The binder covers a mostly hydrophobic patch on the RQC P-site tRNA stabilizing factor from Eubacteriales, where a loop and a short helix present three methionines and a leucine, with a glutamate at the edge. The binder is a 113-residue nanobody, numbered sequentially rather than by an antibody scheme. All structures and changes in binding here come from computation, not measurement.

Target sequence: MRLDRWLKVSRLIRRRPIATNMCWGGRVKLNDVPAKPSAQVKVGDVIEVNYGRRLLRVQVEMVQESMPPQLAPMMYKVLYEHREPEPLEFYD

Starting nanobody: EVQLVESGGGVVQPGGSLRLSCVASRIITISDFMAWYRQTPGNQRDWLATINSAGITAYADSVKGRFTVSRDNAKNTVYLQMNSLRPEDTALYYCRDFLRDYWGQGTLVTVSS

Computed backbone of the complex, before any changes:
């Protein structure tokens, strides 16, 4: 399954075009290597998503073409999550 | 200590049916996310079906339309109804409590003529 589709089905990135753009932007790693949106995802793979102020690292549990939103969290196991604190308002 | 117990496996002819059960042993309540897997020798465990506490289900394409997962929270039990069984369904079948990452010991299903 394509990485951009897996990211959408798992609800880690809710819209397919956003997932595609994040892959091309180098914000998604597959097994610690920046990955193209067409990269193939397998069970056991480690996916890291950099949302900017949030970094999420997951291990793939399921590869399915569709999943109800309520079951999407079962498609992965969270290995690590980091969230930077929001900066106070700042004007330069 | 075994925390999930599968049962209901056996030998069945092609086209037959079996109902598997998975009971949480002791006082542990089954979690929100329960799943069934199967394994053949030399291969990884393959995901088959998932059910959450609200009864929302999902199936692998290989079993969709033939297998039905259900749960009885009062009995602390998850079921897998397997219909139209084929020789390719021969495997050791496991129940998993996803959030606790508990597995049973498995129940053997053999489909042969």
């Amino acid at each position: 399954m394509r990485l951009d589709r897996w990211l959408k089905v798992s609800r880690l990135i809710r819209r397919r075009p956003i997932a595609t753009n994040m892959c091309w932007g180098g914000r998604v790693k597959l097994n610690d290597v920046p990955a193209k949106p067409s990269a193939q995802v397998k069970v056991g793979d480690v996916i890291e998503v950099n949302y900017g102020r949030r970094l999420l690292r997951v291990q793939v549990e399921m590869v399915q073409e569709s999943m109800p939103p309520q079951l999407a969290p079962m498609m992965y196991k969270v290995l690590y999550e980091h969230r930077e604190p929001e900066p106070l308002e700042f004007y330069d | 200590e075994v925390q999930l117990v599968e049962s209901g496996g056996g030998v069945v002819q092609p086209g037959g049916s079996l109902r598997l059960s998975c009971v949480a042993s002791r006082i542990i309540t089954i979690s929100d996310f329960m799943a069934w897997y199967r394994q053949t020798p030399g291969n990884q465990r393959d995901w088959l079906a998932t059910i959450n506490s609200a009864g929302i289900t999902a199936y692998a394409d290989s079993v969709k339309g033939r297998f039905t997962v259900s749960r009885d929270n009062a009995k602390n039990t998850v079921y897998l109804q397997m219909n139209s069984l084929r020789p390719e369904d021969t495997a050791l079948y496991y129940c998993r409590d996803f959030l606790r990452d508990y597995w049973g010991q498995g129940t053997l299903v053999t489909v042969s003529s």

At the start, the nanobody's Phe33 and Thr50 lie against target Leu71 and Met74. Its Asn52 and Ile56 also meet Leu71, with Ile56 reaching target Pro68. Along the target's loop, binder Ala58 rests on Met67 and framework Trp47 covers Met62 and Gln64. In CDR3, Arg96 forms a salt bridge with target Glu61, while Phe98 touches Glu61 and Met74.

## Trial 1: Thr50Met

Thr50Met, in CDR2, is predicted to be advantageous. Methionine keeps threonine's contacts with target Leu71 and Met74 and extends to Met62, which binder Phe98 now touches too. The longer, nonpolar side chain probably fills this greasy patch more fully. This becomes the best design so far.

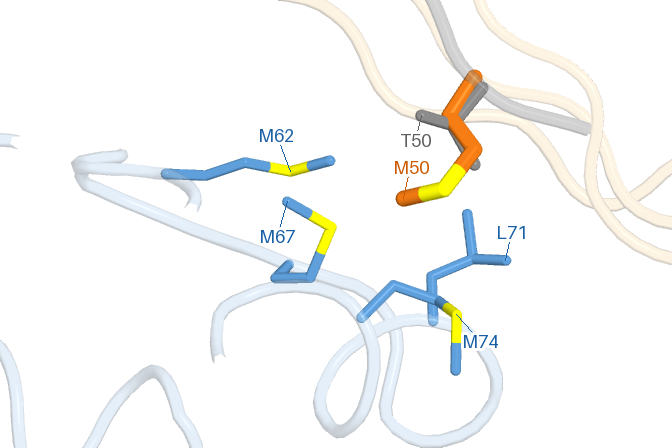
Thr50Met beside target Met62, Met67, Leu71 and Met74, with the old side chain in gray, the new one in orange and target residues in blue. Throughout, dashed lines are the polar contacts of just the one model drawn; the text follows the consensus of the predictions, so the two can differ.

## Trial 2: Phe33Tyr

With Phe33Tyr in CDR1, predicted affinity is essentially unchanged. Either ring sits against target Leu71 and Met74, and the added hydroxyl finds no new partner, so the ring itself seems to do the work. Phe33 stays.

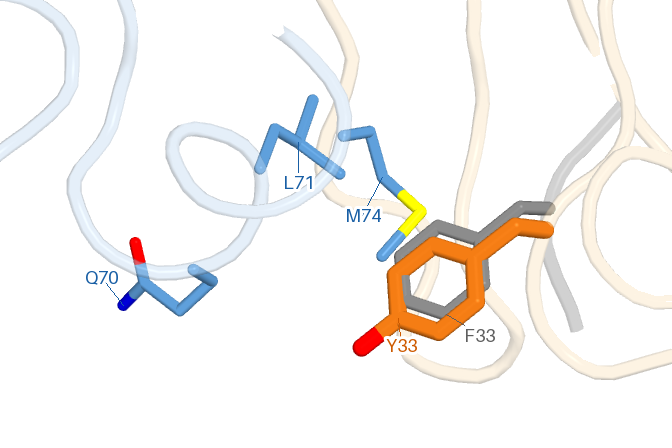
Phe33Tyr near target Gln70, Leu71 and Met74.

## Trial 3: Phe98Lys

The CDR3 substitution Phe98Lys is expected to help. Phenylalanine lies against target Met62 and Met74. Lysine gives up Met62 but still runs along Met74, donates a hydrogen bond to its backbone and forms a salt bridge with target Glu61. A carbon chain with a positive tip appears well suited to this border between hydrophobic and acidic surface. Lys98 is carried forward with Met50.

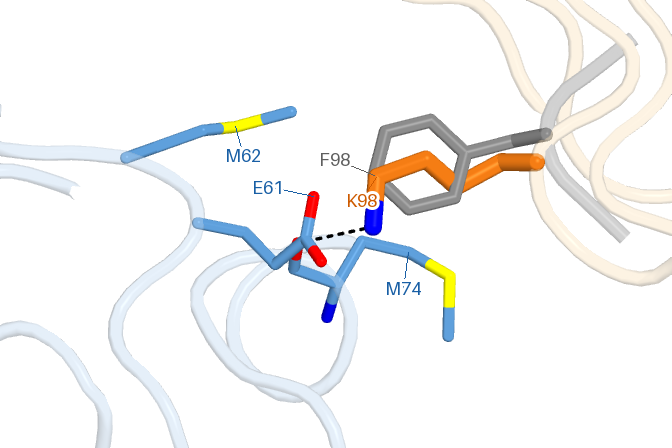
Phe98Lys with target Glu61, Met62 and Met74.

## Trial 4: Phe33Ile and Ala58Val

Together, Phe33Ile in CDR1 and Ala58Val in CDR2 are predicted to be very damaging. Beforehand, Phe33 covers target Leu71 and Met74, and Ala58 meets target Met67. The variant cannot be placed reliably on the target, so there are no new contacts to explain the loss, and this trial alone cannot divide the blame. Neither substitution is kept.

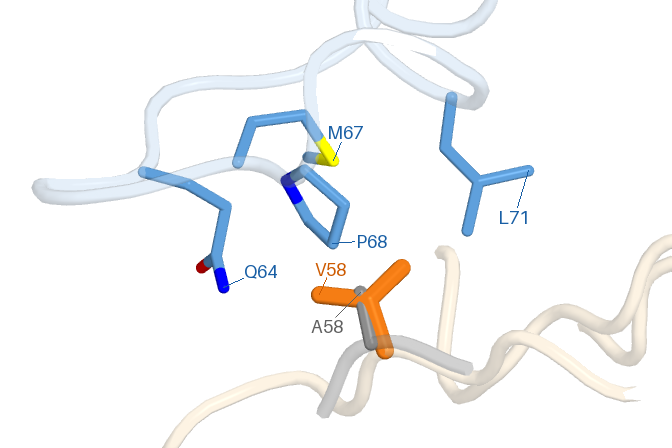
Ala58Val among target Gln64, Met67, Pro68 and Leu71.

## Trial 5: Met50Trp and Lys98Arg

Combining Met50Trp with Lys98Arg gives a much lower predicted affinity. Met50 had fitted among target Met62, Leu71 and Met74, and Lys98 had paired with target Glu61, but no dependable structure emerges for their replacements. Tryptophan may be too bulky, or arginine may present its charge in a different geometry; the two effects are not separated. Met50 and Lys98 remain.

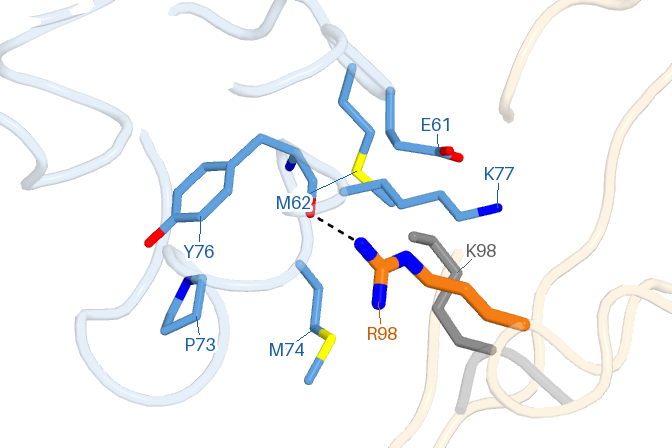
Lys98Arg with nearby target residues, including Glu61, Pro73, Met74 and Tyr76.

## Trial 6: Ala58Val

On its own, Ala58Val is predicted to be harmful. Alanine touches only target Met67, whereas valine also reaches Pro68 and Leu71. More contact is not necessarily a better fit: the branched side chain may crowd a spot where CDR2 already lies close to the target's loop. Alanine is retained.

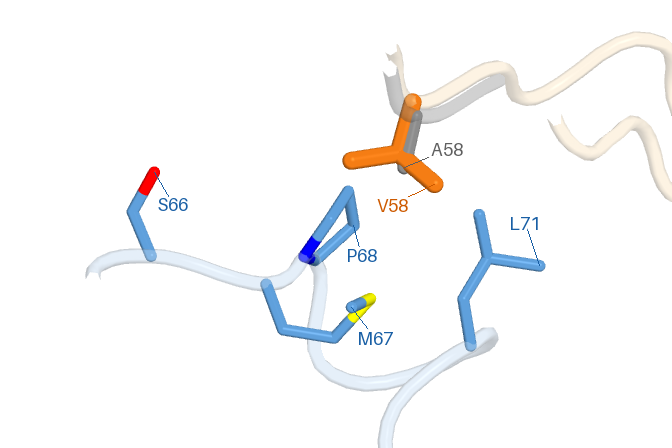
Ala58Val next to target Ser66, Met67, Pro68 and Leu71.

## Trial 7: Ile56Asn and Thr57Pro

The neighbouring CDR2 substitutions Ile56Asn and Thr57Pro are expected to hurt badly. In the best design so far, Ile56 lies across target Pro68, Gln70 and Leu71, while Thr57 only grazes Pro68 and Leu71. How the variant would sit is uncertain. Asparagine could weaken the hydrophobic contact and proline could distort the backbone, but neither is tested alone. Both are dropped.

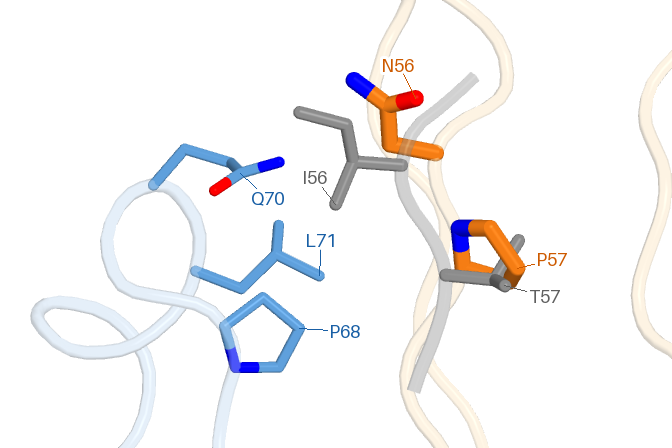
Ile56Asn and Thr57Pro by target Pro68, Gln70 and Leu71.

## Trial 8: Phe33Ile

When Phe33Ile is made alone, predicted affinity is lower. Isoleucine holds on to target Met74 but loses Leu71. Elsewhere, binder Met50 picks up target Met67, and Lys98 loses its hydrogen bond to the Met74 backbone. In these surroundings the smaller side chain seems to cover the helix less well, and it is not adopted. Each half of trial 4 is thus unfavourable alone, though less so than the pair.

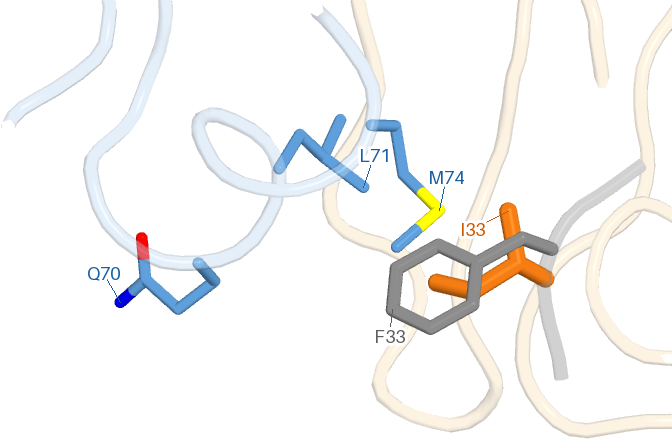
Phe33Ile facing target Gln70, Leu71 and Met74.

## Trial 9: Ala58Leu

Ala58Leu is predicted to be highly damaging. Leucine adds target Pro68 to the existing Met67 contact, but other parts of the interface shift. Binder Trp47 loses target Gln64, and Lys98 trades its Glu61 salt bridge and Met74 hydrogen bond for bonds to the backbone of target Pro73 and Tyr76. Binder Phe33 also gains Pro73. The extra bulk plausibly levers the nanobody into a poorer position, and Ala58 stays.

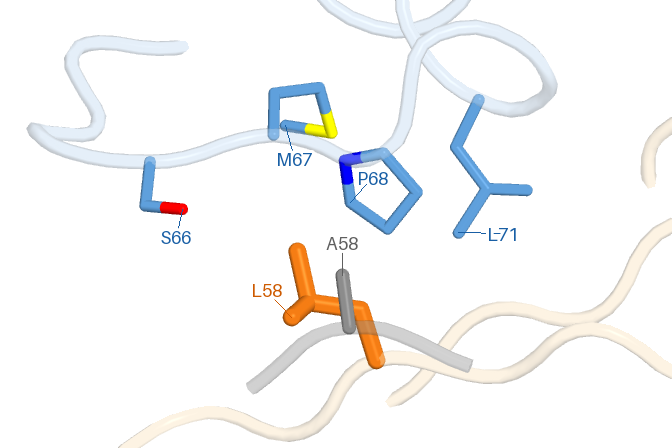
Ala58Leu alongside target Ser66, Met67, Pro68 and Leu71.

## Trial 10: Ala58Tyr

With Ala58Tyr, predicted affinity is far lower. Alanine's methyl group fits against target Met67, while the tyrosine variant yields no trustworthy arrangement to compare it with. Taken with valine and leucine, this suggests that the position has little spare room. The substitution is discarded.

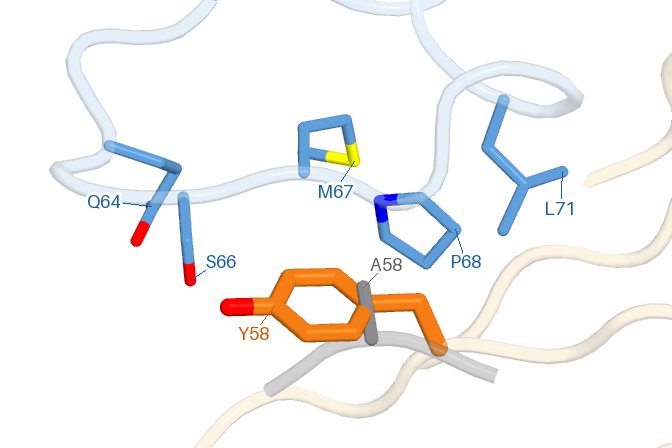
Ala58Tyr with target Gln64, Ser66, Met67, Pro68 and Leu71.

## Trial 11: Ala54Glu

Ala54Glu, in CDR2, is predicted to be tolerated, with no clear gain or loss. Alanine makes no lasting contact with the target, and glutamate merely brushes target Gln70. The side chain probably points mostly into solvent, where a charge matters little. The best design so far keeps Ala54.

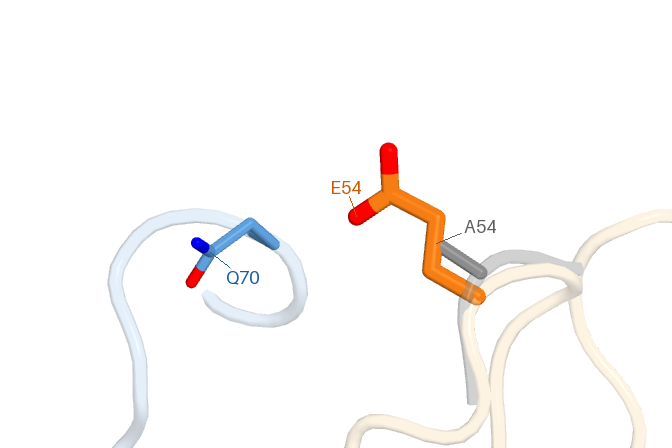
Ala54Glu and target Gln70.

## Trial 12: Ile56Met

Ile56Met is expected to hurt. Both side chains meet target Pro68, Gln70 and Leu71, so the contacts do not explain the difference. One possibility is that the stiffer, branched isoleucine gives up less freedom on binding than flexible methionine does. Ile56 remains.

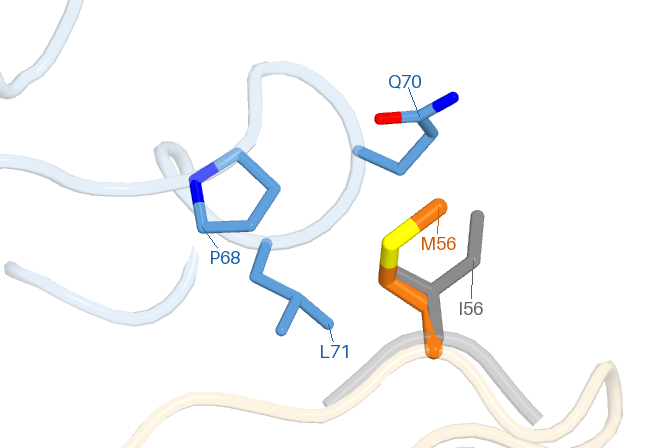
Ile56Met against target Pro68, Gln70 and Leu71.

## Trial 13: Leu99Phe

In CDR3, Leu99Phe is predicted to be harmful. Leucine leans on target Met74, whereas phenylalanine finds no consistent contact. The larger, flat ring may be unable to settle into the same space, leaving Met74 less covered. Leu99 is kept.

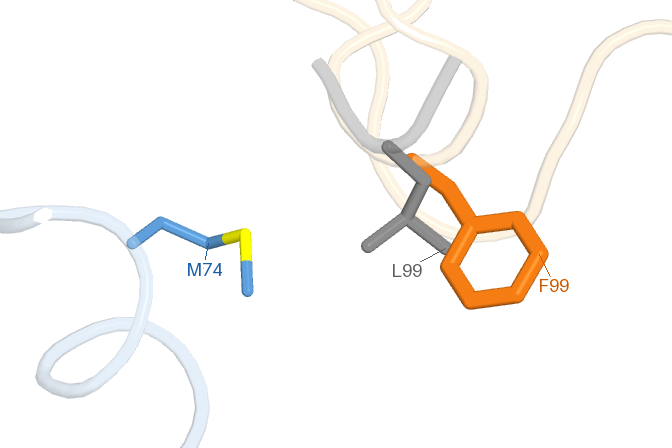
Leu99Phe near target Met74.

## Trial 14: Phe33Glu

Phe33Glu is predicted to be severely damaging. It removes the ring that covers target Leu71 and Met74, and the resulting complex is too uncertain to read contacts from. A likely reason is the cost of burying a negative charge against hydrophobic side chains. It is not carried forward.

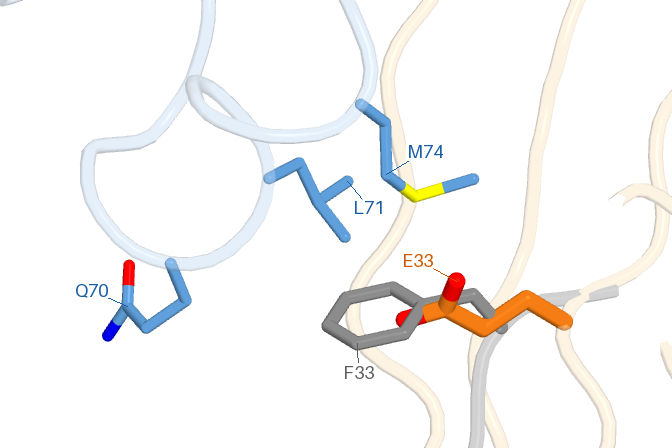
Phe33Glu beside target Gln70, Leu71 and Met74.

## Trial 15: Phe33Met

After Phe33Met, predicted affinity is lower. Methionine touches target Leu71 and Met74 just as phenylalanine does, so the contacts offer no clear cause. The thinner, more mobile chain may fit less snugly, although its nonpolar character could explain why it costs less than glutamate. The best design so far is unchanged.

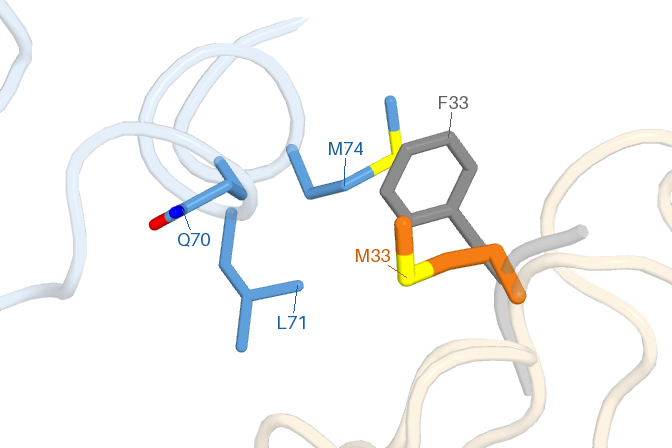
Phe33Met with target Gln70, Leu71 and Met74.

## Trial 16: Phe33Ile and Met50Pro

Together, Phe33Ile and Met50Pro are predicted to be helpful. Ile33 keeps the ring's contacts with target Leu71 and Met74 and adds Pro73. Pro50 retains Leu71 and Met74 but gives up Met62. Binder Ala35 and Tyr37 close in on Met74, and Lys98 exchanges its hydrogen bond to the Met74 backbone for one to Pro73. Meanwhile, binder Asn52 leaves Leu71 and Leu99 leaves Met74.

Phe33Ile was unfavourable alongside Met50, so its effect appears to depend on its neighbour. Two compact side chains may let the target's helix settle closer to the nanobody's framework. Proline is never tried alone, however, so its own share is unknown. The pair joins Lys98 in the best design so far.

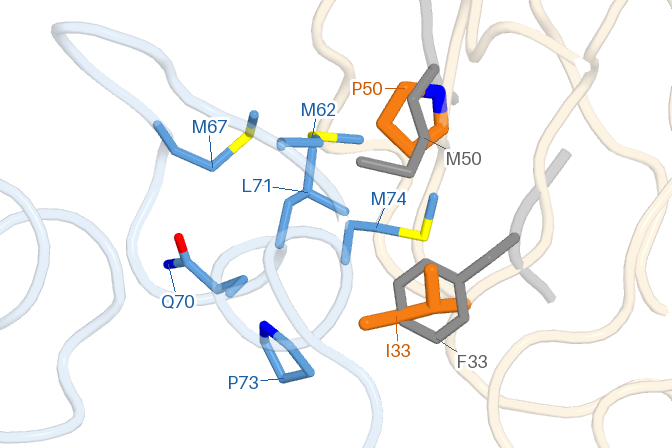
Phe33Ile and Met50Pro among target residues including Met62, Leu71, Pro73 and Met74.

## Trial 17: Ile33Ser and Lys98Tyr

Pairing Ile33Ser with Lys98Tyr is expected to hurt. Serine keeps target Met74 but loses Leu71 and Pro73. Tyrosine rests on target Glu61 and Met74 without lysine's salt bridge or its hydrogen bonds to the Pro73 and Tyr76 backbone. Binder Ala35 and Tyr37 also lose Met74.

Binder Pro50 gains target Met62, Asn52 regains Leu71, and the backbone of binder Tyr59 hydrogen bonds to target Gln64, apparently without making up the difference. Either substitution or both could be responsible, and neither is kept.

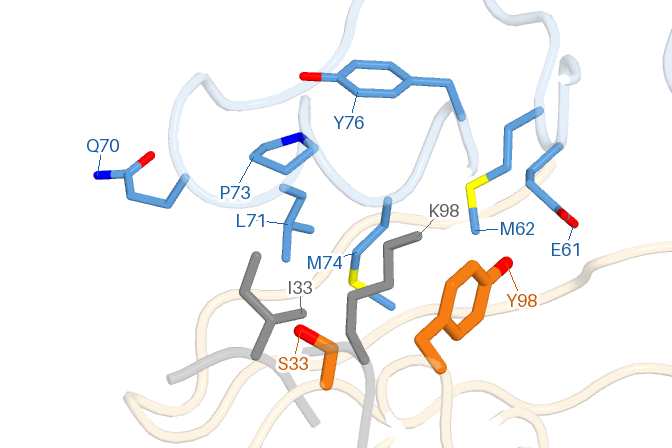
Ile33Ser and Lys98Tyr with target residues including Glu61, Leu71, Pro73, Met74 and Tyr76.

## The resulting design

The best design overall comes from trial 16 and differs from the start by Phe33Ile, Thr50Pro and Phe98Lys. Its predicted affinity is much higher than that of the starting nanobody, and its interface is modelled with confidence.

Final nanobody: EVQLVESGGGVVQPGGSLRLSCVASRIITISDIMAWYRQTPGNQRDWLAPINSAGITAYADSVKGRFTVSRDNAKNTVYLQMNSLRPEDTALYYCRDKLRDYWGQGTLVTVSS

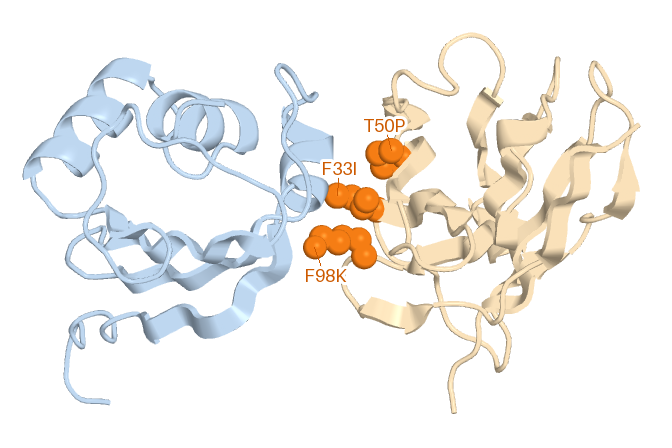
The whole final complex, with the target in pale blue, the binder in pale orange and the side chains that differ from the start as orange spheres.

## What this target wants from a binder

The predictions favour close, nonpolar packing around target Leu71 and Met74. Binder positions 33 and 50 carry this centre and are best considered together: isoleucine with proline does best, ahead of phenylalanine or tyrosine with methionine. Around them, binder Ala35 and Tyr37 help enclose Met74, Trp47 covers target Met62 and Gln64, and branched Ile56 spans target Pro68, Gln70 and Leu71.

At the rim, they favour complementary charges. Binder Arg96 and Lys98 both pair with target Glu61, and the lysine also bonds to the backbone of target Pro73 and Tyr76. Binder Asp101 pairs with target Lys77, although neither it nor Arg96 is tested by substitution.

The predictions argue against enlarging binder Ala58, placing a negative charge at position 33, or using methionine at 56 or phenylalanine at 99, all tried while Met50 was present. Glutamate at peripheral position 54 offers nothing. Overall, they favour compact hydrophobic side chains that fit together at the centre, with a lysine reaching the acidic edge, over bulk that simply touches more of the target.